Scientist: The target is a BrnT family toxin: MKRQSDFEWDSEKDKSNQKKHGVSFALAQLAFLDEHRVILEDLEHSRDEKRYYCLGRIADGIMTVRFTYRQDKIKIIGAGYWRKGKQIYERENKIHG

The starting antibody Fv, numbered sequentially along each chain, is: VH: QVQLQQWGAGLLKPSETLSLTCAVYGGSFKDYDISWIRQPPGKGLEWIGEIDQSGNSNYNPSLKSRVTMSVDTSKNQFSLKVSSVTAADTAVYFCARIDIILRLIAVWGKGTTVTVSS VL: QSVLTQPPSASGTPGQRVSISCSGSSSLLEGNVVWWYQQLPGTAPKLLIFQNDVRPSGVPDRFSGSKSGTSASLAISGLRSEDEADYYCAAYDRSQSQTVFGTGTKVTVL

Co-folded model of the target and the binder:
Amino acid sequence: MKRQSDFEWDSEKDKSNQKKHGVSFALAQLAFLDEHRVILEDLEHSRDEKRYYCLGRIADGIMTVRFTYRQDKIKIIGAGYWRKGKQIYERENKIHG
Amino acid sequence: QVQLQQWGAGLLKPSETLSLTCAVYGGSFKDYDISWIRQPPGKGLEWIGEIDQSGNSNYNPSLKSRVTMSVDTSKNQFSLKVSSVTAADTAVYFCARIDIILRLIAVWGKGTTVTVSS
Amino acid sequence: QSVLTQPPSASGTPGQRVSISCSGSSSLLEGNVVWWYQQLPGTAPKLLIFQNDVRPSGVPDRFSGSKSGTSASLAISGLRSEDEADYYCAAYDRSQSQTVFGTGTKVTVL
Repeated sequence: MKRQSDFEWDSEKDKSNQKKHGVSFALAQLAFLDEHRVILEDLEHSRDEKRYYCLGRIADGIMTVRFTYRQDKIKIIGAGYWRKGKQIYERENKIHG
Repeated sequence: QVQLQQWGAGLLKPSETLSLTCAVYGGSFKDYDISWIRQPPGKGLEWIGEIDQSGNSNYNPSLKSRVTMSVDTSKNQFSLKVSSVTAADTAVYFCARIDIILRLIAVWGKGTTVTVSS
Repeated sequence: QSVLTQPPSASGTPGQRVSISCSGSSSLLEGNVVWWYQQLPGTAPKLLIFQNDVRPSGVPDRFSGSKSGTSASLAISGLRSEDEADYYCAAYDRSQSQTVFGTGTKVTVL
């Protein structure tokens, strides 16, 4: 990927994510600024289009952001503060607590 | 935390070669490229160029003939050389880390003041 | 060469709103994102806004960004003396594989 600096998302998925997880996709963009972020391929859901997780710190928590690459954009498809994502982030950054 | 440390000679005579080094601490070295930016006294930011971890570089066309960037991946060190300096090359020189995913410069070194005597 | 043009200066009194424009060619700005840096006197630039309008953690909410067509804008509401700094927009020129900085705006608090 030569350029991945623009974000997009489905507005109805964003609304649903806010209801279910209390997190907007606009906020989820901040996870990508974390210098210690972890990017993982979601092998379970990567069929014809590869899907990824960005695990990044936002304020007091580690957010898991589900995304895919569309053209030259990052499409956010889900976000939340999930325990498994926090555990992976802490292990990859050697944080114990 | 990612931090950038810079060093190199700060006082040069005309026609000498400016040589600066930037070391990257913390974070993943493979997730980022390095850019060099300069700022003459009282002036704006001027992009000099960028280099990836394989040594591939892009330079500002106005400086390209005089600029060379290099990388020593074993030390996480990036170097800038500007040949045949003049008083116009007097500036604060920054190294900065380019986020490969976001394609933006988010982390800057503190800068190195370079003065070319008249 | 690609250029992002900003006013050279802007000023206000404490509590006022100051806006800084950033304009460029359609090939540079249309369909691209803009980010902003704050440079306090004697320091390196710090990322202030990215993705046109997103504030990194620690940036006060009185800073806001927007983008429309070939123009982007940074606004500072509730201006404070510590906001006195130089401000730069920036974008990535995909055709030239280069980062382009705006010409810079000095903000003065009166």

Every structure and binding outcome here comes from computation, not measurement.

VL F50 rests against target L30 and L33. Would VL F50Y hold the target more firmly?

Colleague: No, it is predicted to hold far less firmly, with no reliable pose. The added hydroxyl may be hard to bury against two leucines. The start remains our reference, the best design so far.

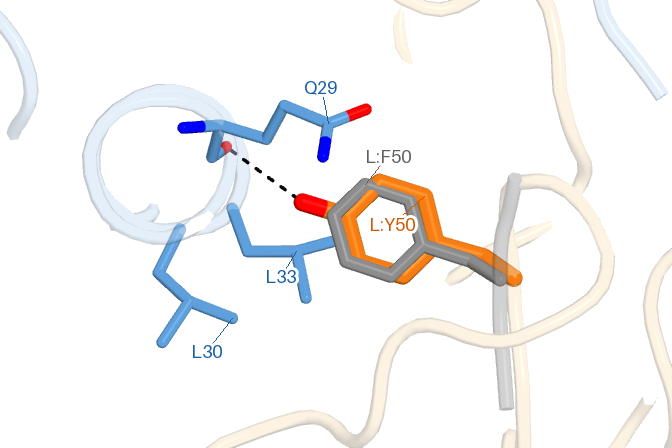
VL F50Y near target Q29, L30 and L33, with the old side chain gray, the new orange and target residues blue. Each close-up shows one of several predicted models, with close polar atoms joined by dashes; the text goes by what most predictions agree on, which may be fewer bonds.

Scientist: VL N32 has no steady target contact. Which binds more tightly, VL N32V or the reference?

Colleague: Neither; the predictions look equivalent. Valine only grazes target Q4, and VL V33 loses contact with target S5. The reference stays.

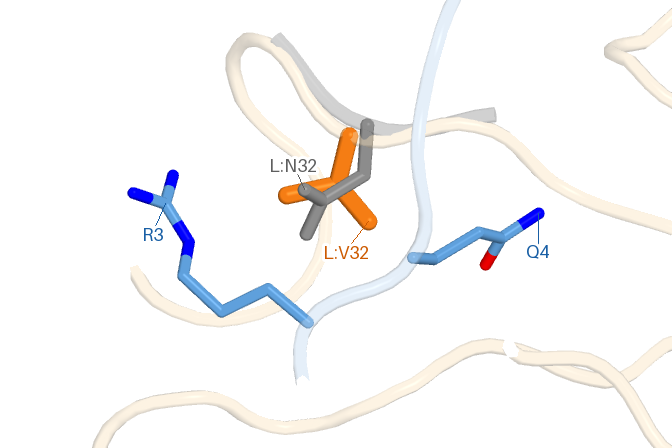
VL N32V near target R3 and Q4.

Scientist: VH D99 forms a salt bridge with target R37, and VL V33 touches target S5 and D6. What is the net effect of VH D99E/VL V33Y?

Colleague: A large predicted loss in binding, with no dependable pose. Either larger side chain might crowd the interface.

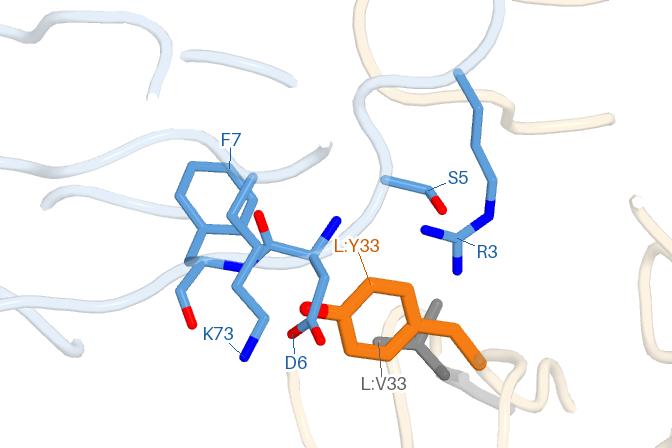
VL V33Y, overlaid on the reference pose, near target R3, S5, D6, F7 and K73.

Scientist: Back at the noncontacting VL N32, where does VL N32Y land?

Colleague: On par in predicted binding, so it isn't kept. Tyrosine merely brushes target D6, suggesting a tolerant position at the rim.

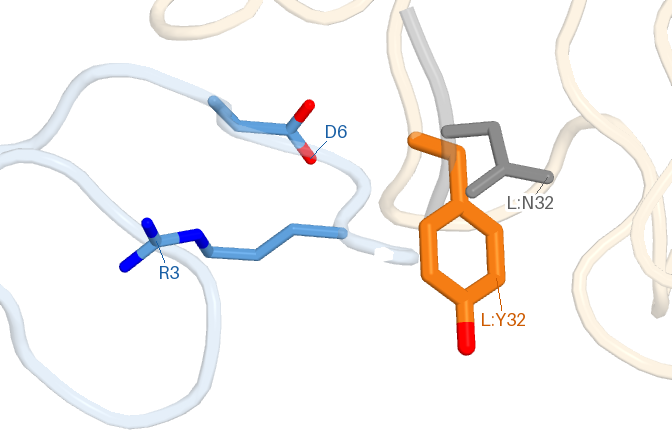
VL N32Y near target R3 and D6.

Scientist: VH I98 has no steady contact, while VL R94 pairs with target D72. Would VH I98A/VL R94K hold more firmly?

Colleague: Yes, in the prediction, and it becomes the reference. Lysine keeps the salt bridge and also touches target Q4; alanine makes no steady contact. VH I101 gains a backbone hydrogen bond to target S5, and VH R103 bonds to target R3's backbone, though VL V33 leaves target S5. The VH loop may settle better, but neither change can be credited alone.

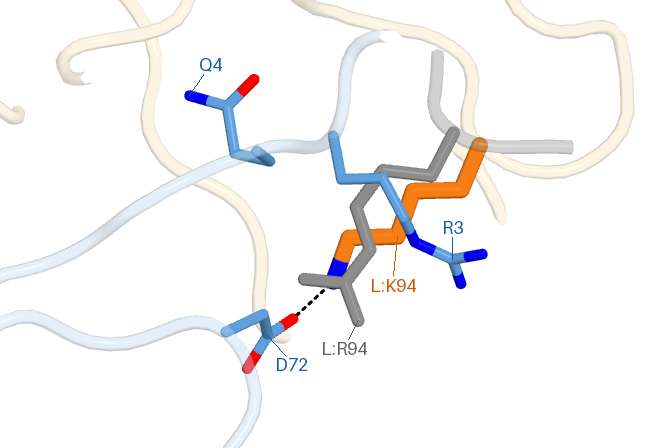
VL R94K near target R3, Q4 and D72.

Scientist: VH D99 pairs with target R37, and VL V54 now skims target Q29 and L30. Which binds more tightly, VH D99N/VL V54L or the reference?

Colleague: The reference is predicted to. The variant docks differently, with asparagine hydrogen-bonding to target D72 and leucine against target I39, L40, E41 and Y52. Removing the charge may release an anchor.

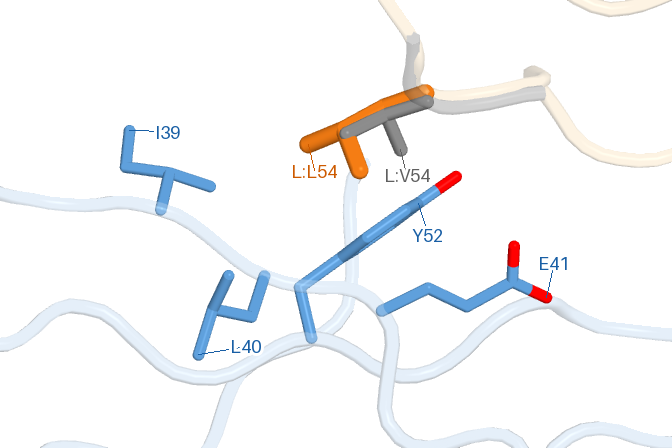
VL V54L near target I39, L40, E41 and Y52, with the old binder overlaid on the new pose.

Scientist: VH S57 has no steady contact. What is the net effect of VH S57Y/VH D99E, which also alters the partner of target R37?

Colleague: A large computed loss, without a reliable pose. Glutamate keeps the charge, so the bridge may need aspartate's shorter reach, though the tyrosine could contribute.

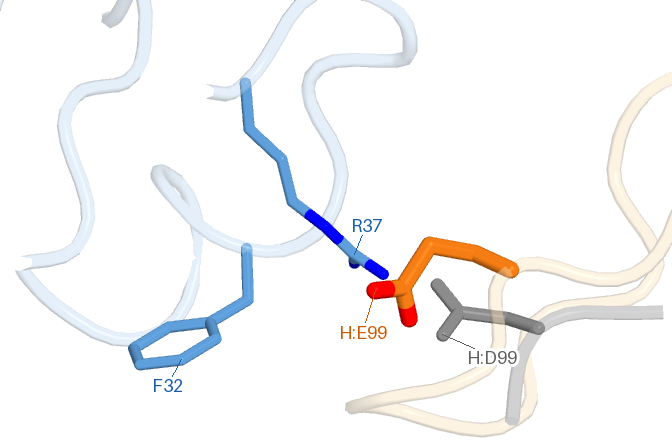
VH D99E, overlaid on the reference pose, near target F32 and R37.

Scientist: VH R97 grazes target E35, and VL V33 touches target D6. Where does VH R97K/VL V33L land?

Colleague: Below the reference in predicted binding. Lysine still grazes target E35 and leucine reaches target S5 and D6, but the pose shifts. VH I101 loses its bond to target S5, and VH R103 comes away from target K2 and Q4, which may explain the cost.

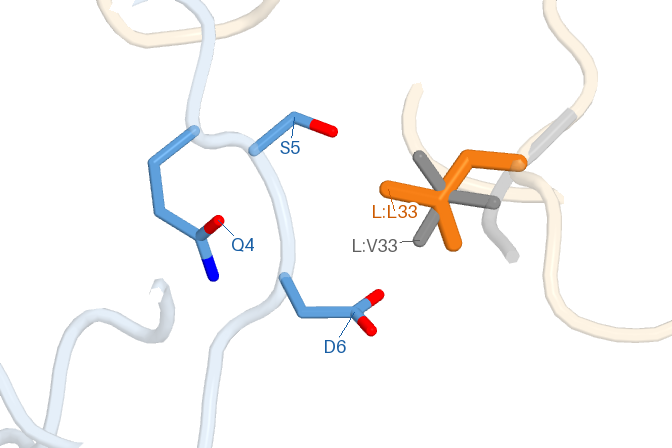
VL V33L near target Q4, S5 and D6.

Scientist: VH R103 lies along target K2, R3 and Q4, bonding to the R3 backbone, and VL Q51 touches target F7. Would VH R103G/VL Q51N hold more firmly?

Colleague: No, far less firmly by prediction, and no convincing pose emerges. Glycine may loosen the loop, and asparagine may fall short of target F7.

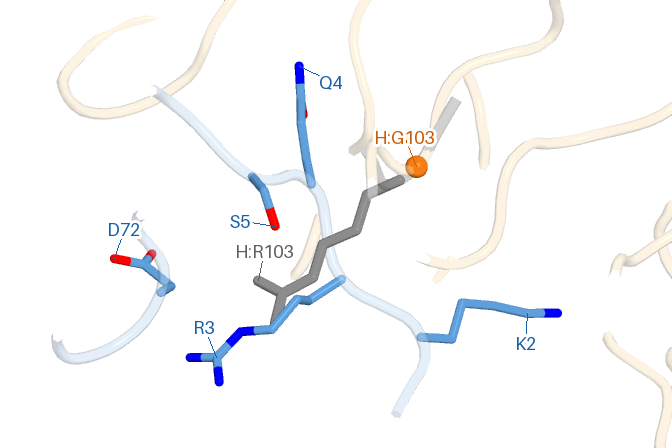
VH R103G near target K2, R3, Q4, S5 and D72.

Scientist: VH L102 nestles among target F7, F32 and L33, and VL P56 also meets that leucine. Which binds more tightly, VH L102F/VL P56Y or the reference?

Colleague: The reference, by a wide predicted margin. The variant has no trustworthy pose; perhaps this hydrophobic patch lacks room for one or both aromatic rings.

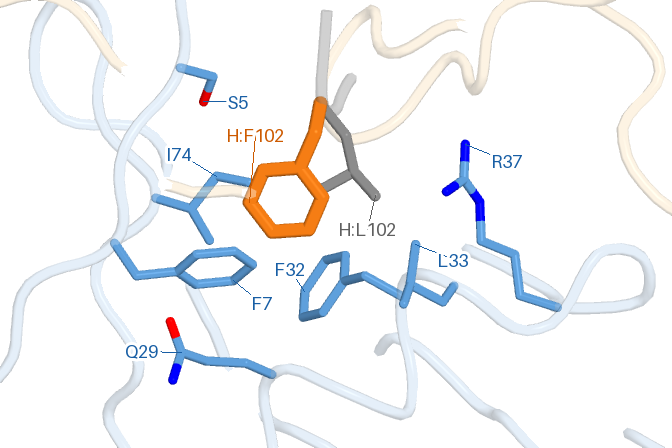
VH L102F, overlaid on the reference pose, near target F7, F32, L33 and I74.

Scientist: What is the net effect of VH S57W/VH R103E, replacing a noncontacting serine and the arginine along target K2 to Q4?

Colleague: A predicted loss. Tryptophan makes no steady contact, and glutamate keeps only packing against target R3. Also gone are VH I101's bond to target S5, VL F50's contact with target Q29 and VL K94's bridge to target D72. Nearby positive residues apparently don't guarantee that an acid fits.

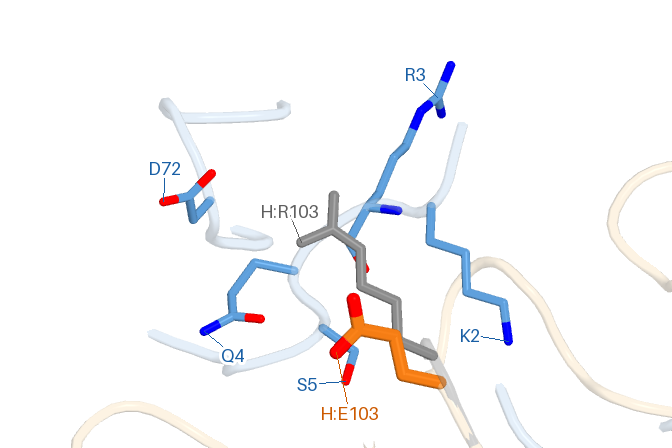
VH R103E near target K2, R3, Q4, S5 and D72.

Scientist: VL V33 touches target D6, and VL F50 covers target Q29, L30 and L33. Where does VL V33K/VL F50S land?

Colleague: Far below the reference in the prediction, with no dependable pose. Serine probably leaves the leucines uncovered, although the lysine may also interfere.

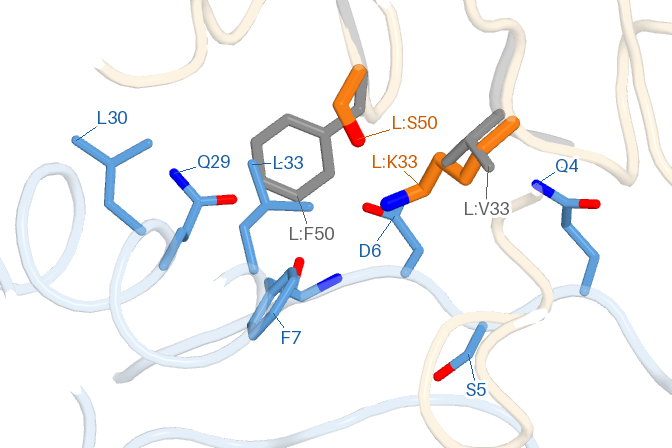
VL V33K/VL F50S, overlaid on the reference pose, near target S5, D6, Q29, L30 and L33.

Scientist: VH I100 has no steady contact. Would VH I100L hold more firmly?

Colleague: Yes, it is predicted to, and it becomes the reference. Leucine only brushes target K2 and R3, but VH Y32 gains a hydrogen bond to target R37 and VH I101 meets target F32, while VL F50 leaves target Q29. Moving the side chain's branch away from the backbone may help the loop seat its neighbors.

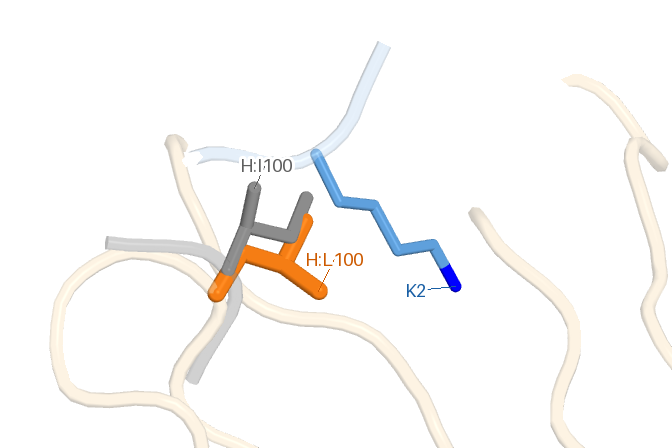
VH I100L near target K2.

Scientist: VH D31 now forms a salt bridge with target R3. VH R103 bonds to that residue's backbone and lies along target R3 to S5. Which binds more tightly, VH D31H/VH R103S or the reference?

Colleague: The variant, as modelled, so both changes carry forward. Histidine lightly touches target R37, I39 and Y69, and serine hydrogen-bonds to target Q4's backbone. VL Q51 loses a bond to target S5's backbone. These contacts don't readily explain the gain, and neither change is isolated.

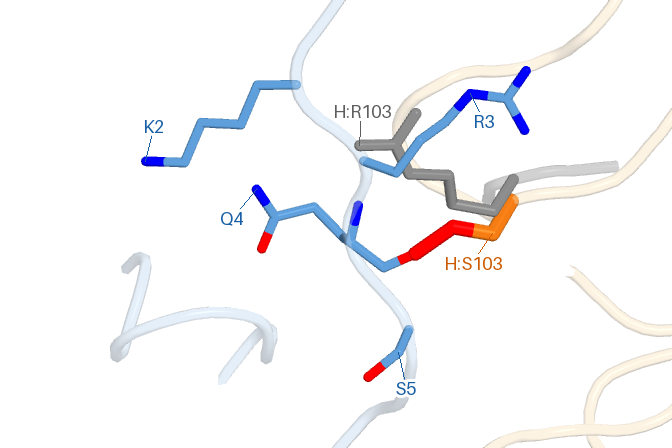
VH R103S near target K2, R3, Q4 and S5.

Scientist: With VH S103 bonded to target Q4 and VL F50 against target L30 and L33, what is the net effect of VH S103E/VL F50H?

Colleague: A large predicted loss, with no reliable pose. Histidine may be too polar for the leucines, and glutamate cannot donate the hydrogen bond that serine can.

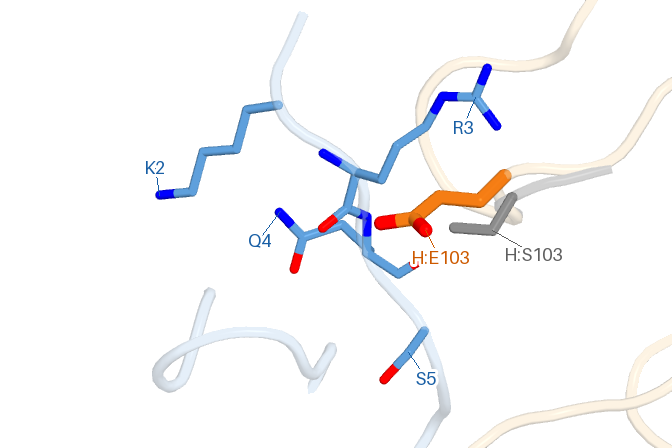
VH S103E, overlaid on the reference pose, near target K2, R3, Q4 and S5.

Scientist: VH D99 still pairs with target R37, and VL R55 skims target L30. Where does VH D99Y/VL R55K land?

Colleague: Far below the reference in computed binding, without a convincing pose. Trading the salt bridge for a bulky neutral ring seems the likelier cause.

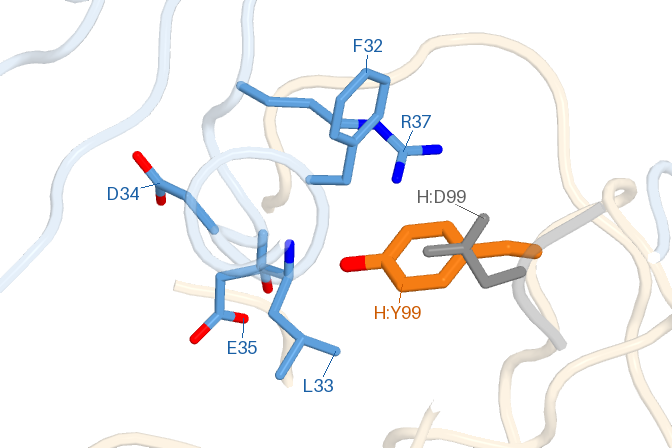
VH D99Y, overlaid on the reference pose, near target F32, L33, D34, E35 and R37.

Scientist: Which design is best overall?

Colleague: The one combining VH D31H/I98A/I100L/R103S with VL R94K. It is predicted to bind far better than the start, with moderate confidence in its interface.

Its sequence is: VH: QVQLQQWGAGLLKPSETLSLTCAVYGGSFKHYDISWIRQPPGKGLEWIGEIDQSGNSNYNPSLKSRVTMSVDTSKNQFSLKVSSVTAADTAVYFCARADLILSLIAVWGKGTTVTVSS VL: QSVLTQPPSASGTPGQRVSISCSGSSSLLEGNVVWWYQQLPGTAPKLLIFQNDVRPSGVPDRFSGSKSGTSASLAISGLRSEDEADYYCAAYDKSQSQTVFGTGTKVTVL

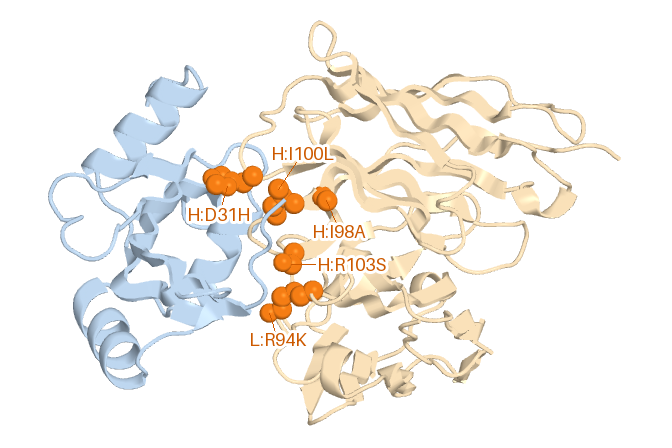
The final complex, with the target pale blue, the binder pale orange and side chains that differ from the start as orange spheres.

Scientist: What does this target want from a binder?

Colleague: The predictions favor closely fitting hydrophobic side chains at the center. VL F50 covers the target's helical L30 and L33, VH L102 meets target F7, F32 and L33, and VH I101 reaches target F32, I39 and I74. Around them, they favor paired charges: aspartate at VH 99 for target R37, supported by VH Y32, a positive residue at VL 94 for target D72, and VH E50 for target R3. Along the target's N-terminal loop they favor hydrogen bonds to the backbone, made at target Q4 by VH L100's main chain and the small, polar VH S103.

They disfavor polar replacements for VL F50, even one added hydroxyl. Designs that replace VH D99 or VL V33, enlarge VH L102, or put glycine or glutamate at VH 103 also fare worse, though that evidence comes only from paired changes.